# Mutating a helical minibinder against an MPN domain-containing protein

The target, an MPN domain-containing protein from Flavobacteriales: MLKFCKLIHCKTHGTLTLLTPINNYRMNKLMEIQVSYHTENREKIRLHSAKDTSAFILSQWNLDLIELQEEAKIILLNGRNDVLGVYDLAKGGISSAIIDVRVIMGIALKCNASNLILVHNHPSGDLSPSKADEKVTGQIKEAAELLNIRLLDHLIISKYDYYSFSESFSF

The starting 77-residue minibinder: GDEYRELIQEAVEVSRRIPEGSPLSDQIRAVLMVIVFLMLEPDDDDDDDDDEDFYDIMMEAAVRALRRAIREARRSQ

Modelled complex:
């Protein structure tokens, strides 16, 4: 049982009781959510631009795999854009069948995030956004707005360079 | 869906104003997570009428719990 799930159970008894009889499978899946990055050293990393974001996230990426496997991550930020954590969203692509927007929003609420940045790599090194990249970006942006959470950017990275949606005029 | 938008955004604002890690802040965020899962259900589950009644009952209970938690937060200033 994940620490995240125990915290919900212990501190919000009435809330969990409301869900257990009706959607136990879906609630169990939500309760198993982990944040893969913890800043145990309490070092504050504040992001100011697509450029420092790309440098930061590349330091978190498995560079042995960056040219072999497509992965997606979400960066969780407070209102001052200090990094709260990085969550591993997907391996093998960025399609809506792999990305669950509800899980992203749940993690953002659990971490008390005010801002999000979506990042994924193109193993080929081609940084052009696909139609799937654009669709997932829009879905996350709309869901975040419901919760007063802002999707600040979507970065497509390779080993050597990045593309930023927010630096385009269409974001 | 849109009928709960203002309540959800109020709850988010209230949860940000009370101390992190407090029982009330945790309660508000937990109920918000429930509502997110109910409202953002993927389209592939929308053809079952029994599930619709079930989700309506759960949503009403979650909304009631959220309103109670907001009232409690406002009383403690």
């Amino acid at each position: 049982m994940l620490k995240f799930c125990k915290l919900i159970h212990c501190k919000t008894h009435g809330t969990l009781t409301l869900l257990t009889p009706i959607n136990n499978y879906r609630m169990n899946k939500l309760m198993e959510i982990q944040v893969s990055y913890h800043t145990e050293n309490r070092e504050k990393i504040r992001l100011h631009s697509a450029k420092d974001t790309s440098a930061f996230i590349l330091s978190q990426w498995n560079l042995d795999l960056i040219e072999l496997q497509e992965e997606a991550k979400i960066i969780l930020l407070n209102g001052r854009n200090d990094v709260l954590g990085v969550y591993d969203l997907a391996k093998g692509g960025i399609s809506s069948a792999i990305i669950d927007v509800r899980v992203i929003m749940g993690i953002a609420l659990k971490c008390n995030a005010s801002n999000l940045i979506l990042v994924h790599n193109h193993p080929s090194g081609d940084l052009s956004p696909s139609k799937a990249d654009e669709k997932v970006t829009g879905q996350i942006k709309e869901a975040a707005e419901l919760l007063n959470i802002r999707l600040l950017d979507h970065l497509i990275i390779s080993k050597y360079d990045y593309y930023s949606f927010s630096e385009s005029f269409s974001f | 869906g849109d009928e709960y938008r203002e309540l959800i955004q109020e709850a988010v604002e209230v949860s940000r104003r009370i101390p992190e890690g407090s029982p009330l802040s945790d309660q508000i965020r937990a109920v918000l997570m429930v509502i997110v899962f109910l409202m953002l259900e993927p389209d592939d589950d929308d053809d079952d009428d029994d599930d619709e009644d079930f989700y309506d009952i759960m949503m009403e209970a979650a909304v009631r719990a959220l309103r109670r938690a907001i009232r409690e937060a406002r009383r403690s200033q």

The site centred on two helical stretches of the target, one carrying Arg102, Gly106, Leu109 and Lys110, the other Glu145, Leu146 and Leu147, with Asn112 and Asn148 in adjoining loops. The binder's first helix lay against the second stretch, its second helix ran mainly along the first, and its third touched residues near the target's N-terminus.

All structures and binding outcomes here came from computation, not from an assay. Each design introduced binder mutations into the parent sequence, the best so far, and was compared with it.

## p.Met33Phe and p.Phe37Tyr

Together, p.Met33Phe and p.Phe37Tyr left predicted affinity about level. In the second helix, Phe33 retained methionine's contacts with target Leu30, Gly106 and Leu109 but lost Lys110, while Tyr37 additionally reached target Arg26 and Met27. Gains and losses may have cancelled, and neither mutation was kept.

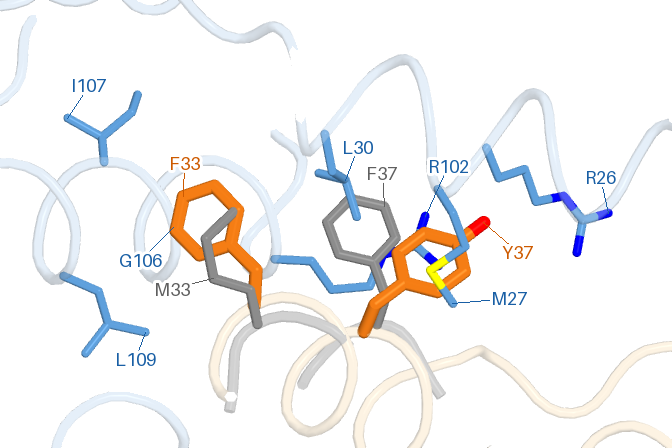
p.Met33Phe and p.Phe37Tyr near target Leu30, Arg102 and Leu109, with old side chains gray, new ones orange and target residues blue. The close-ups each come from a single predicted structure, whose polar contacts are dashed; only those that persist from model to model count as bonds in the text.

## p.Met33Ile

With p.Met33Ile, predicted affinity rose sharply. The binder shifted, and Ile33 held target Gly106, Leu109 and Lys110 while releasing Leu30. Glycine leaves a shallow hollow on a helix, which a compact, branched side chain may fill better than flexible methionine. This became the parent sequence.

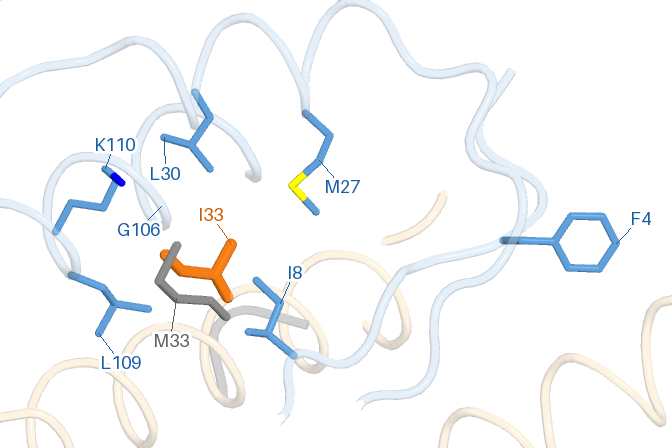
p.Met33Ile with target Gly106, Leu109 and Lys110.

## p.Ile33Met and p.Leu38Phe

Combining p.Ile33Met with p.Leu38Phe caused a large predicted loss. No reliable binding arrangement emerged, so new contacts could not be read. Giving up isoleucine probably contributed, but a bulky ring at position 38, previously without a stable target contact, may also have mattered.

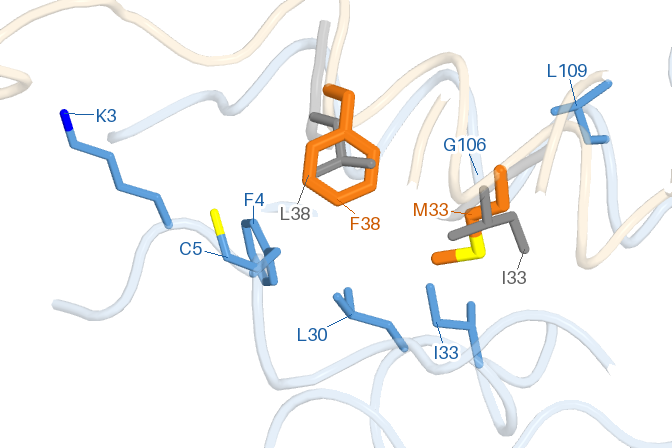
p.Ile33Met and p.Leu38Phe with target Phe4, Gly106 and Leu109.

## p.Val36Met

The p.Val36Met design was predicted to bind worse. Valine in the second helix had spanned target Arg102 and Leu147, whereas methionine lay against Leu146 and Leu147. A short side chain apparently suited the space between the two target helices better.

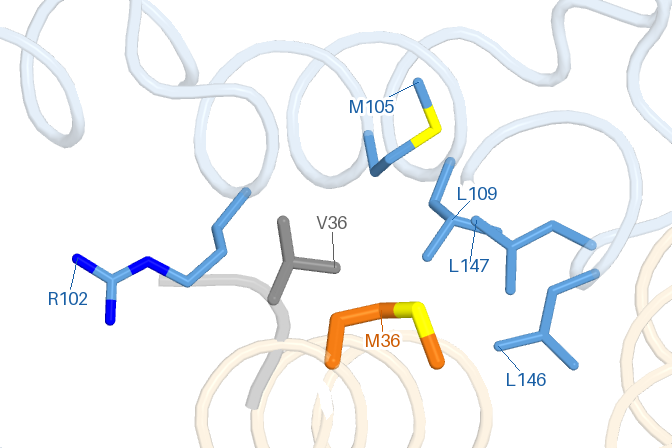
p.Val36Met among target Arg102, Leu146 and Leu147.

## p.Val12Leu

Predicted affinity fell steeply with p.Val12Leu. Leucine kept valine's contact with target Leu147 and added Asn148, but binder Ile8 left target Leu146 and binder Gln9 lost its hydrogen bond to the target's Glu145 backbone. One extra carbon may have levered the first helix out of place.

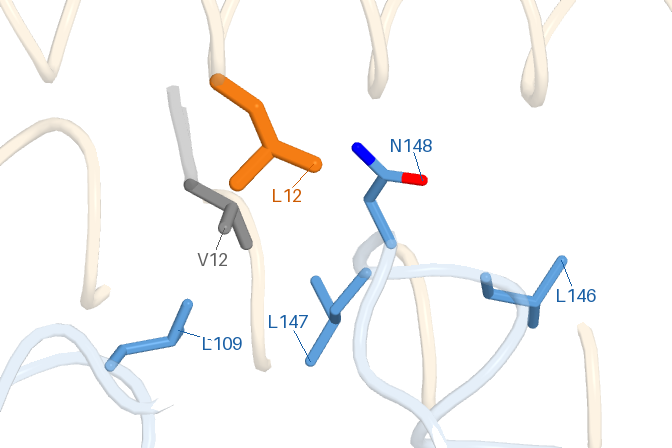
p.Val12Leu beside target Leu147 and Asn148.

## p.Arg5His and p.Glu72Arg

Predicted affinity was much lower with p.Arg5His and p.Glu72Arg, and the complex could not be modelled with confidence. Arg5 had rested on target Leu146, which shorter histidine might struggle to reach. Glu72 in the third helix had no lasting target contact, but its charge reversal could also have been responsible.

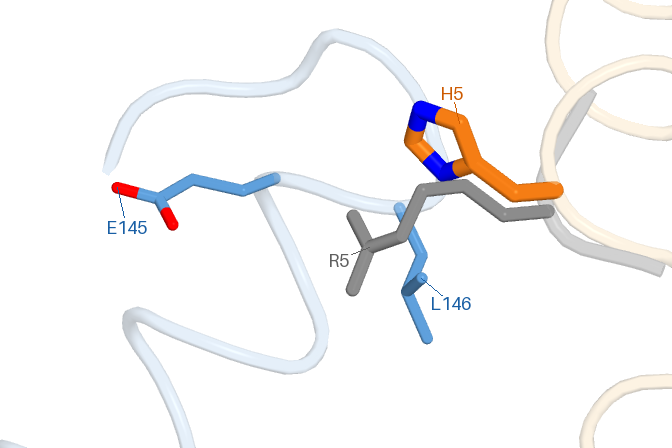
p.Arg5His near target Glu145 and Leu146.

## p.Glu20Asn, p.Arg29Ser and p.Glu72Ala

The combination of p.Glu20Asn, p.Arg29Ser and p.Glu72Ala decreased predicted affinity. Loop residue 20, formerly just grazing target Asn112, hydrogen-bonded to the Lys110 backbone. Ser29 settled on target Leu109, which arginine had only brushed, and residue 72 stayed uninvolved. Binder Asp26 gained a salt bridge to target Lys110, but the first helix lost its Ile8 and Gln9 contacts, perhaps the greater cost.

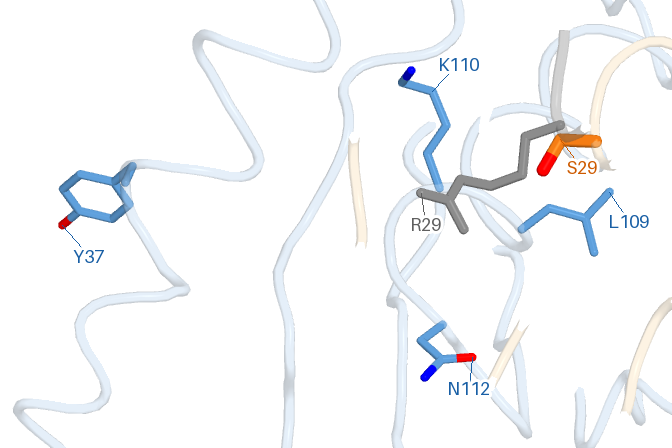
p.Arg29Ser with target Leu109, Lys110 and Asn112.

## p.Leu40Arg and p.Glu72His

A large predicted loss followed p.Leu40Arg and p.Glu72His. Leu40, late in the second helix, had leaned on target Arg102; arginine made no stable contact, and binder Pro42 also left Arg102. Repulsion between like charges is plausible, although His72, still off the interface, was not tested separately.

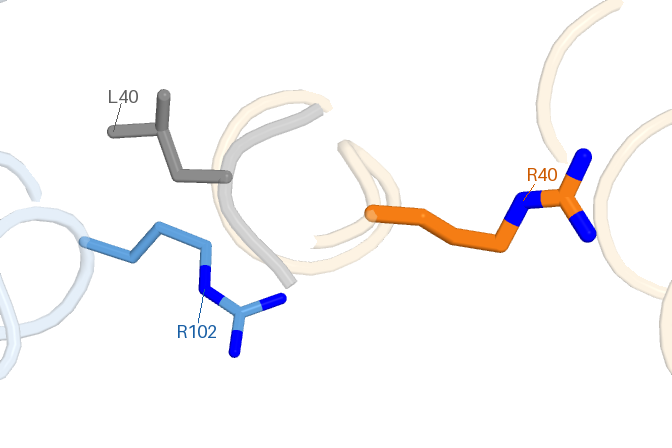
p.Leu40Arg near target Arg102, with the old binder superimposed on the new pose.

## p.Asp26Tyr

Predicted affinity hardly moved with p.Asp26Tyr. Neither side chain engaged the target consistently from this second-helix position, which probably explains the tolerance. The parent sequence was retained.

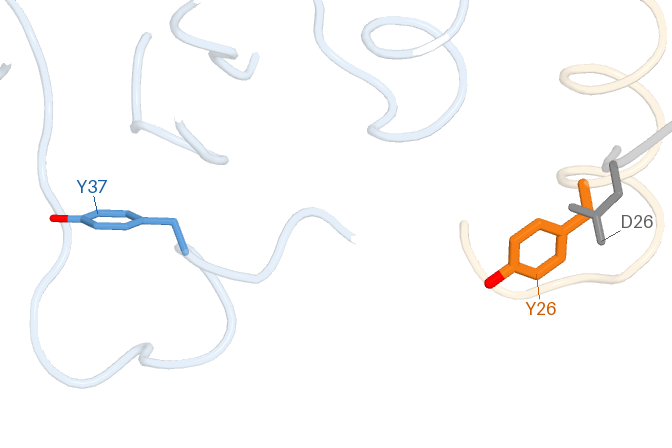
p.Asp26Tyr with target Tyr37.

## p.Asp2His, p.Met39Ile and p.Phe54Met

Predicted affinity increased with p.Asp2His, p.Met39Ile and p.Phe54Met. Near the binder's N-terminus, His2 reached target Leu146, which aspartate had not held, and Ile39 preserved methionine's contact with that leucine. In the third helix, Met54 met target Ile8, whereas phenylalanine had only skimmed Thr20. Added nonpolar packing may have helped, though no single mutation could be credited. All three were carried forward.

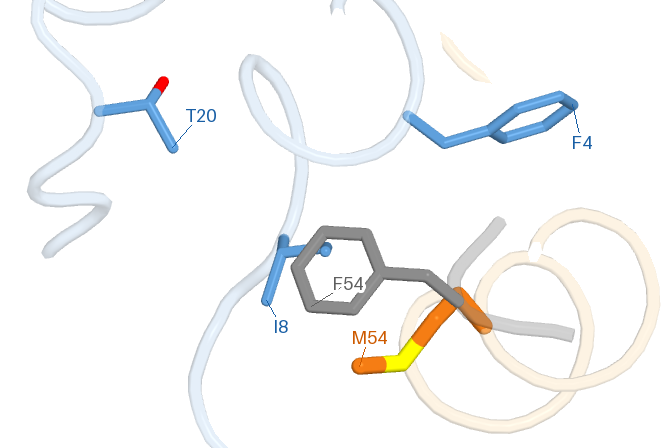
p.Phe54Met with target Phe4, Ile8 and Thr20.

## p.Ile8Val, p.Arg29Lys and p.Leu38Met

With p.Ile8Val, p.Arg29Lys and p.Leu38Met, predicted affinity was lower. Lys29 preserved arginine's hydrogen bond to the target's Leu109 backbone, and residue 38 remained out of contact. Smaller Val8, however, scarcely reached target Leu146 and Leu147, which isoleucine had covered. Binder His2, Arg5 and Gln9 also lost contacts, suggesting a loosened first helix.

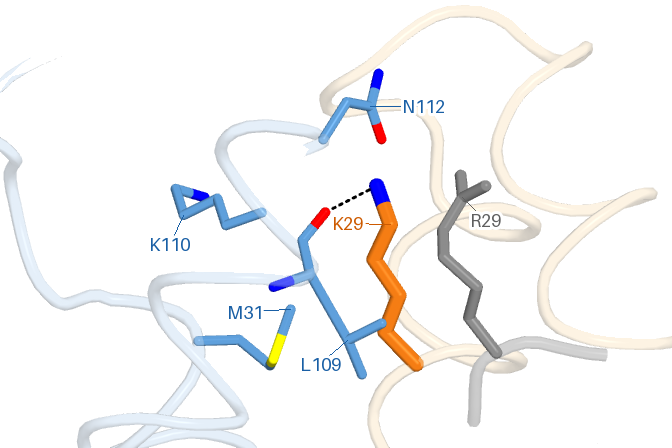
p.Arg29Lys with target Leu109, Lys110 and Asn112.

## p.Ala30Met, p.Val34Ala and p.Phe37Ile

The design carrying p.Ala30Met, p.Val34Ala and p.Phe37Ile was predicted to bind far worse. Residue 30 traded packing on target Leu16 for a glancing contact with His13, and residue 34 lost its faint touch on Leu18. Phe37 had covered target Leu30 and Arg102, but isoleucine hardly reached Arg102. Losing a ring that can lie against arginine may have been part of the cost.

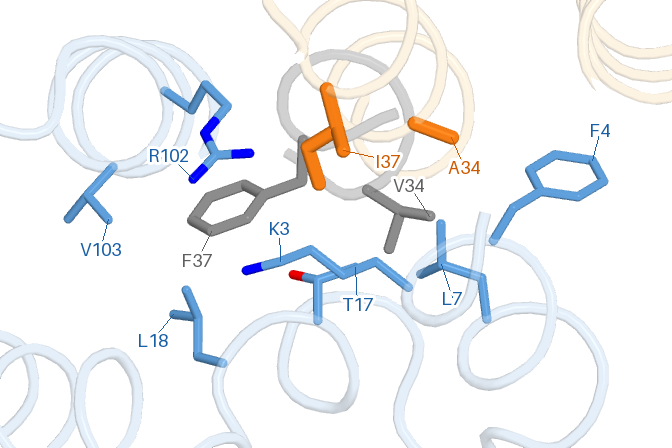
p.Phe37Ile and p.Val34Ala with target Leu18, Arg102 and Val103.

## p.Ala30Arg, p.Asp51Ser and p.Ile57Leu

Predicted affinity was essentially unchanged by p.Ala30Arg, p.Asp51Ser and p.Ile57Leu. Residue 30 left target Leu16 and just brushed Met31, while residue 51 gave up target Met1 and Phe4, and residue 57 gave up Lys11. These peripheral contacts seemed to contribute little. The mutations were not kept.

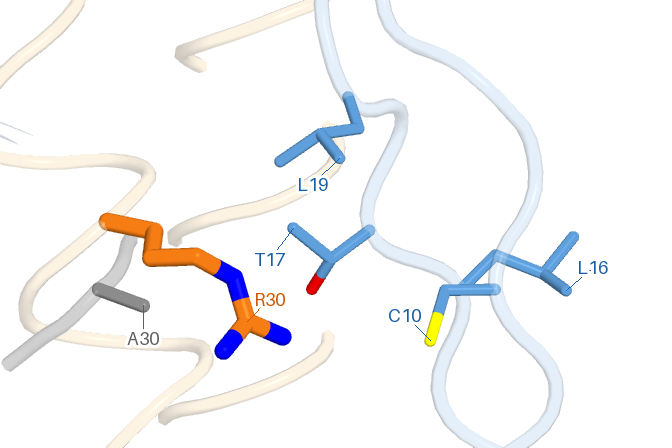
p.Ala30Arg near target Leu16, Thr17 and Leu19.

## p.Ser25Ala and p.Ala30Asp

Introducing p.Ser25Ala and p.Ala30Asp gave a predicted gain. Residue 30 exchanged its contact with target Leu16 for a salt bridge to Lys110, and binder Arg29 settled against target Asn112. Residue 25 held no target residue before or after, though alanine may have stabilised the second helix. The charge pair was a likely but unisolated contributor, and both mutations entered the parent sequence.

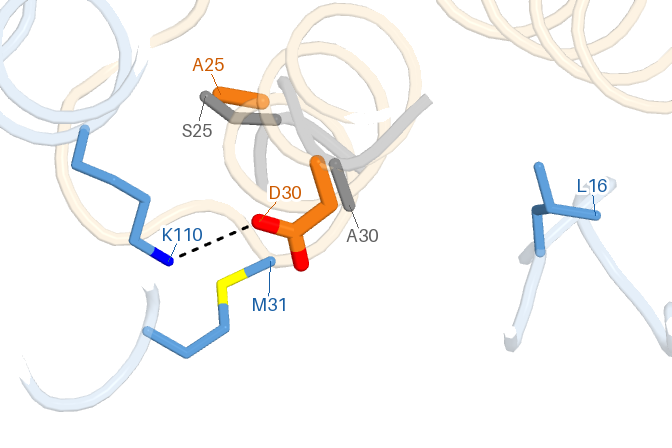
p.Ala30Asp and p.Ser25Ala with target Leu16, Met31 and Lys110.

## p.Arg16Leu

Predicted affinity fell with p.Arg16Leu. From the first helix, arginine had touched target Ser114 and hydrogen-bonded to the Asn148 backbone; leucine only contacted Asn112. Binder Glu13 also lost its hydrogen bond to target Asn148. This polar edge appeared to favor a long hydrogen-bond donor.

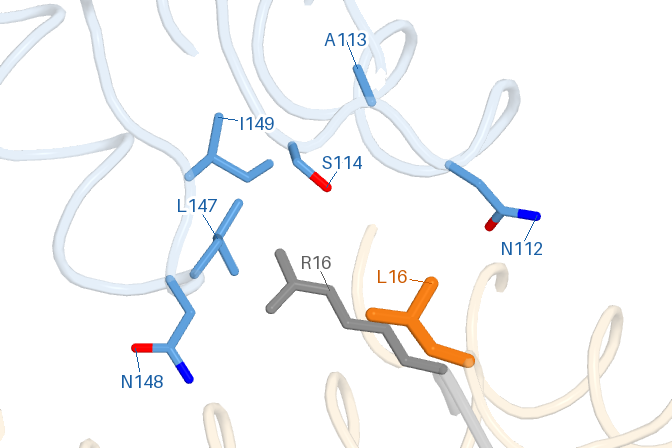
p.Arg16Leu among target Asn112, Ser114 and Asn148.

## p.Ile33Tyr

The p.Ile33Tyr mutation lowered predicted affinity. Tyrosine still touched target Gly106 but reached Met27 and Leu30 in place of Leu109 and Lys110, and binder Val36 left target Arg102. Like methionine and phenylalanine before it, this longer side chain extended toward target Leu30, apparently a poorer arrangement than isoleucine's.

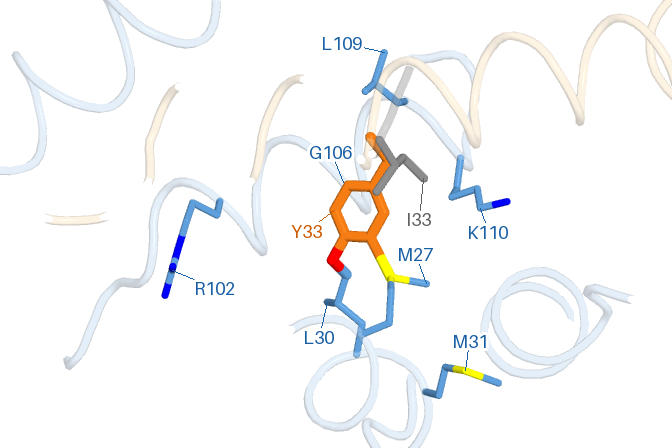
p.Ile33Tyr with target Met27, Leu30, Gly106 and Leu109.

## p.Arg29Gln

For p.Arg29Gln, predicted affinity decreased greatly. Arginine had hydrogen-bonded to target Asn112, while glutamine bonded to Lys110 and lay against Leu109. As the binder shifted, its Arg5 and Ile8 left target Leu146, and its Gln9 released the target's Glu145 backbone. New contacts, including a salt bridge from binder Asp26 to target Lys110, apparently did not compensate.

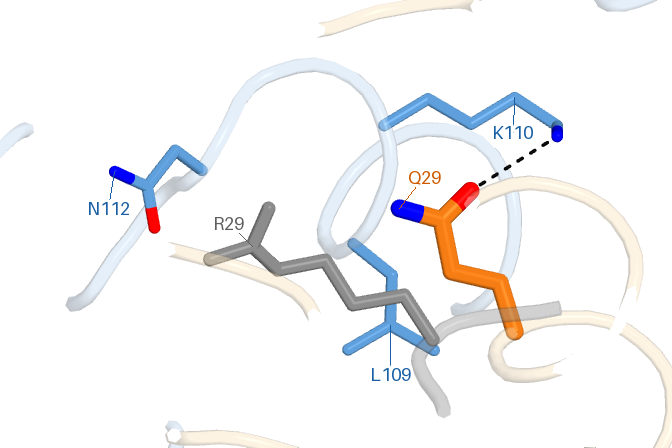
p.Arg29Gln with target Leu109, Lys110 and Asn112.

## The resulting design

The best design carried p.Asp2His, p.Ser25Ala, p.Ala30Asp, p.Met33Ile, p.Met39Ile and p.Phe54Met. It had a confidently modelled interface and a much higher predicted affinity than the starting binder.

Its sequence: GHEYRELIQEAVEVSRRIPEGSPLADQIRDVLIVIVFLILEPDDDDDDDDDEDMYDIMMEAAVRALRRAIREARRSQ

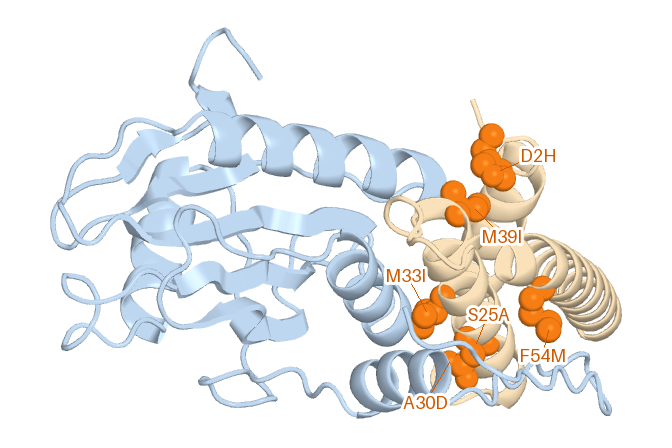
The whole final complex, with the target pale blue, the binder pale orange and side chains that differ from the start as orange spheres.

## What the target wants from a binder

The predictions favored closely fitted aliphatic side chains at the centre: binder Ile33 over target Gly106 and Leu109, Val12 on target Leu147, and Val36 between target Arg102 and Leu147. Binder Arg5, Ile8 and Ile39 covered target Leu146.

Around this core, they favored polar partners: binder Gln9, Glu13 and Arg16 for target Asn148 and the nearby backbone, Arg29 for target Asn112, and probably Asp30 for target Lys110. Target Arg102 was met by the binder's aromatic Phe37, nonpolar Leu40 and Pro42, and acidic Glu41, although mutations at 37 and 40 were only tested in combinations.

The predictions argued against larger side chains at binder positions 12, 33 and 36, against replacing Arg16 or Arg29 with shorter neutral residues, and tentatively against positive charge facing target Arg102. Every design reported to lose the hydrogen bond from binder Gln9 to the target's Glu145 backbone had lower predicted affinity, so new contacts are best sought without unseating the first helix.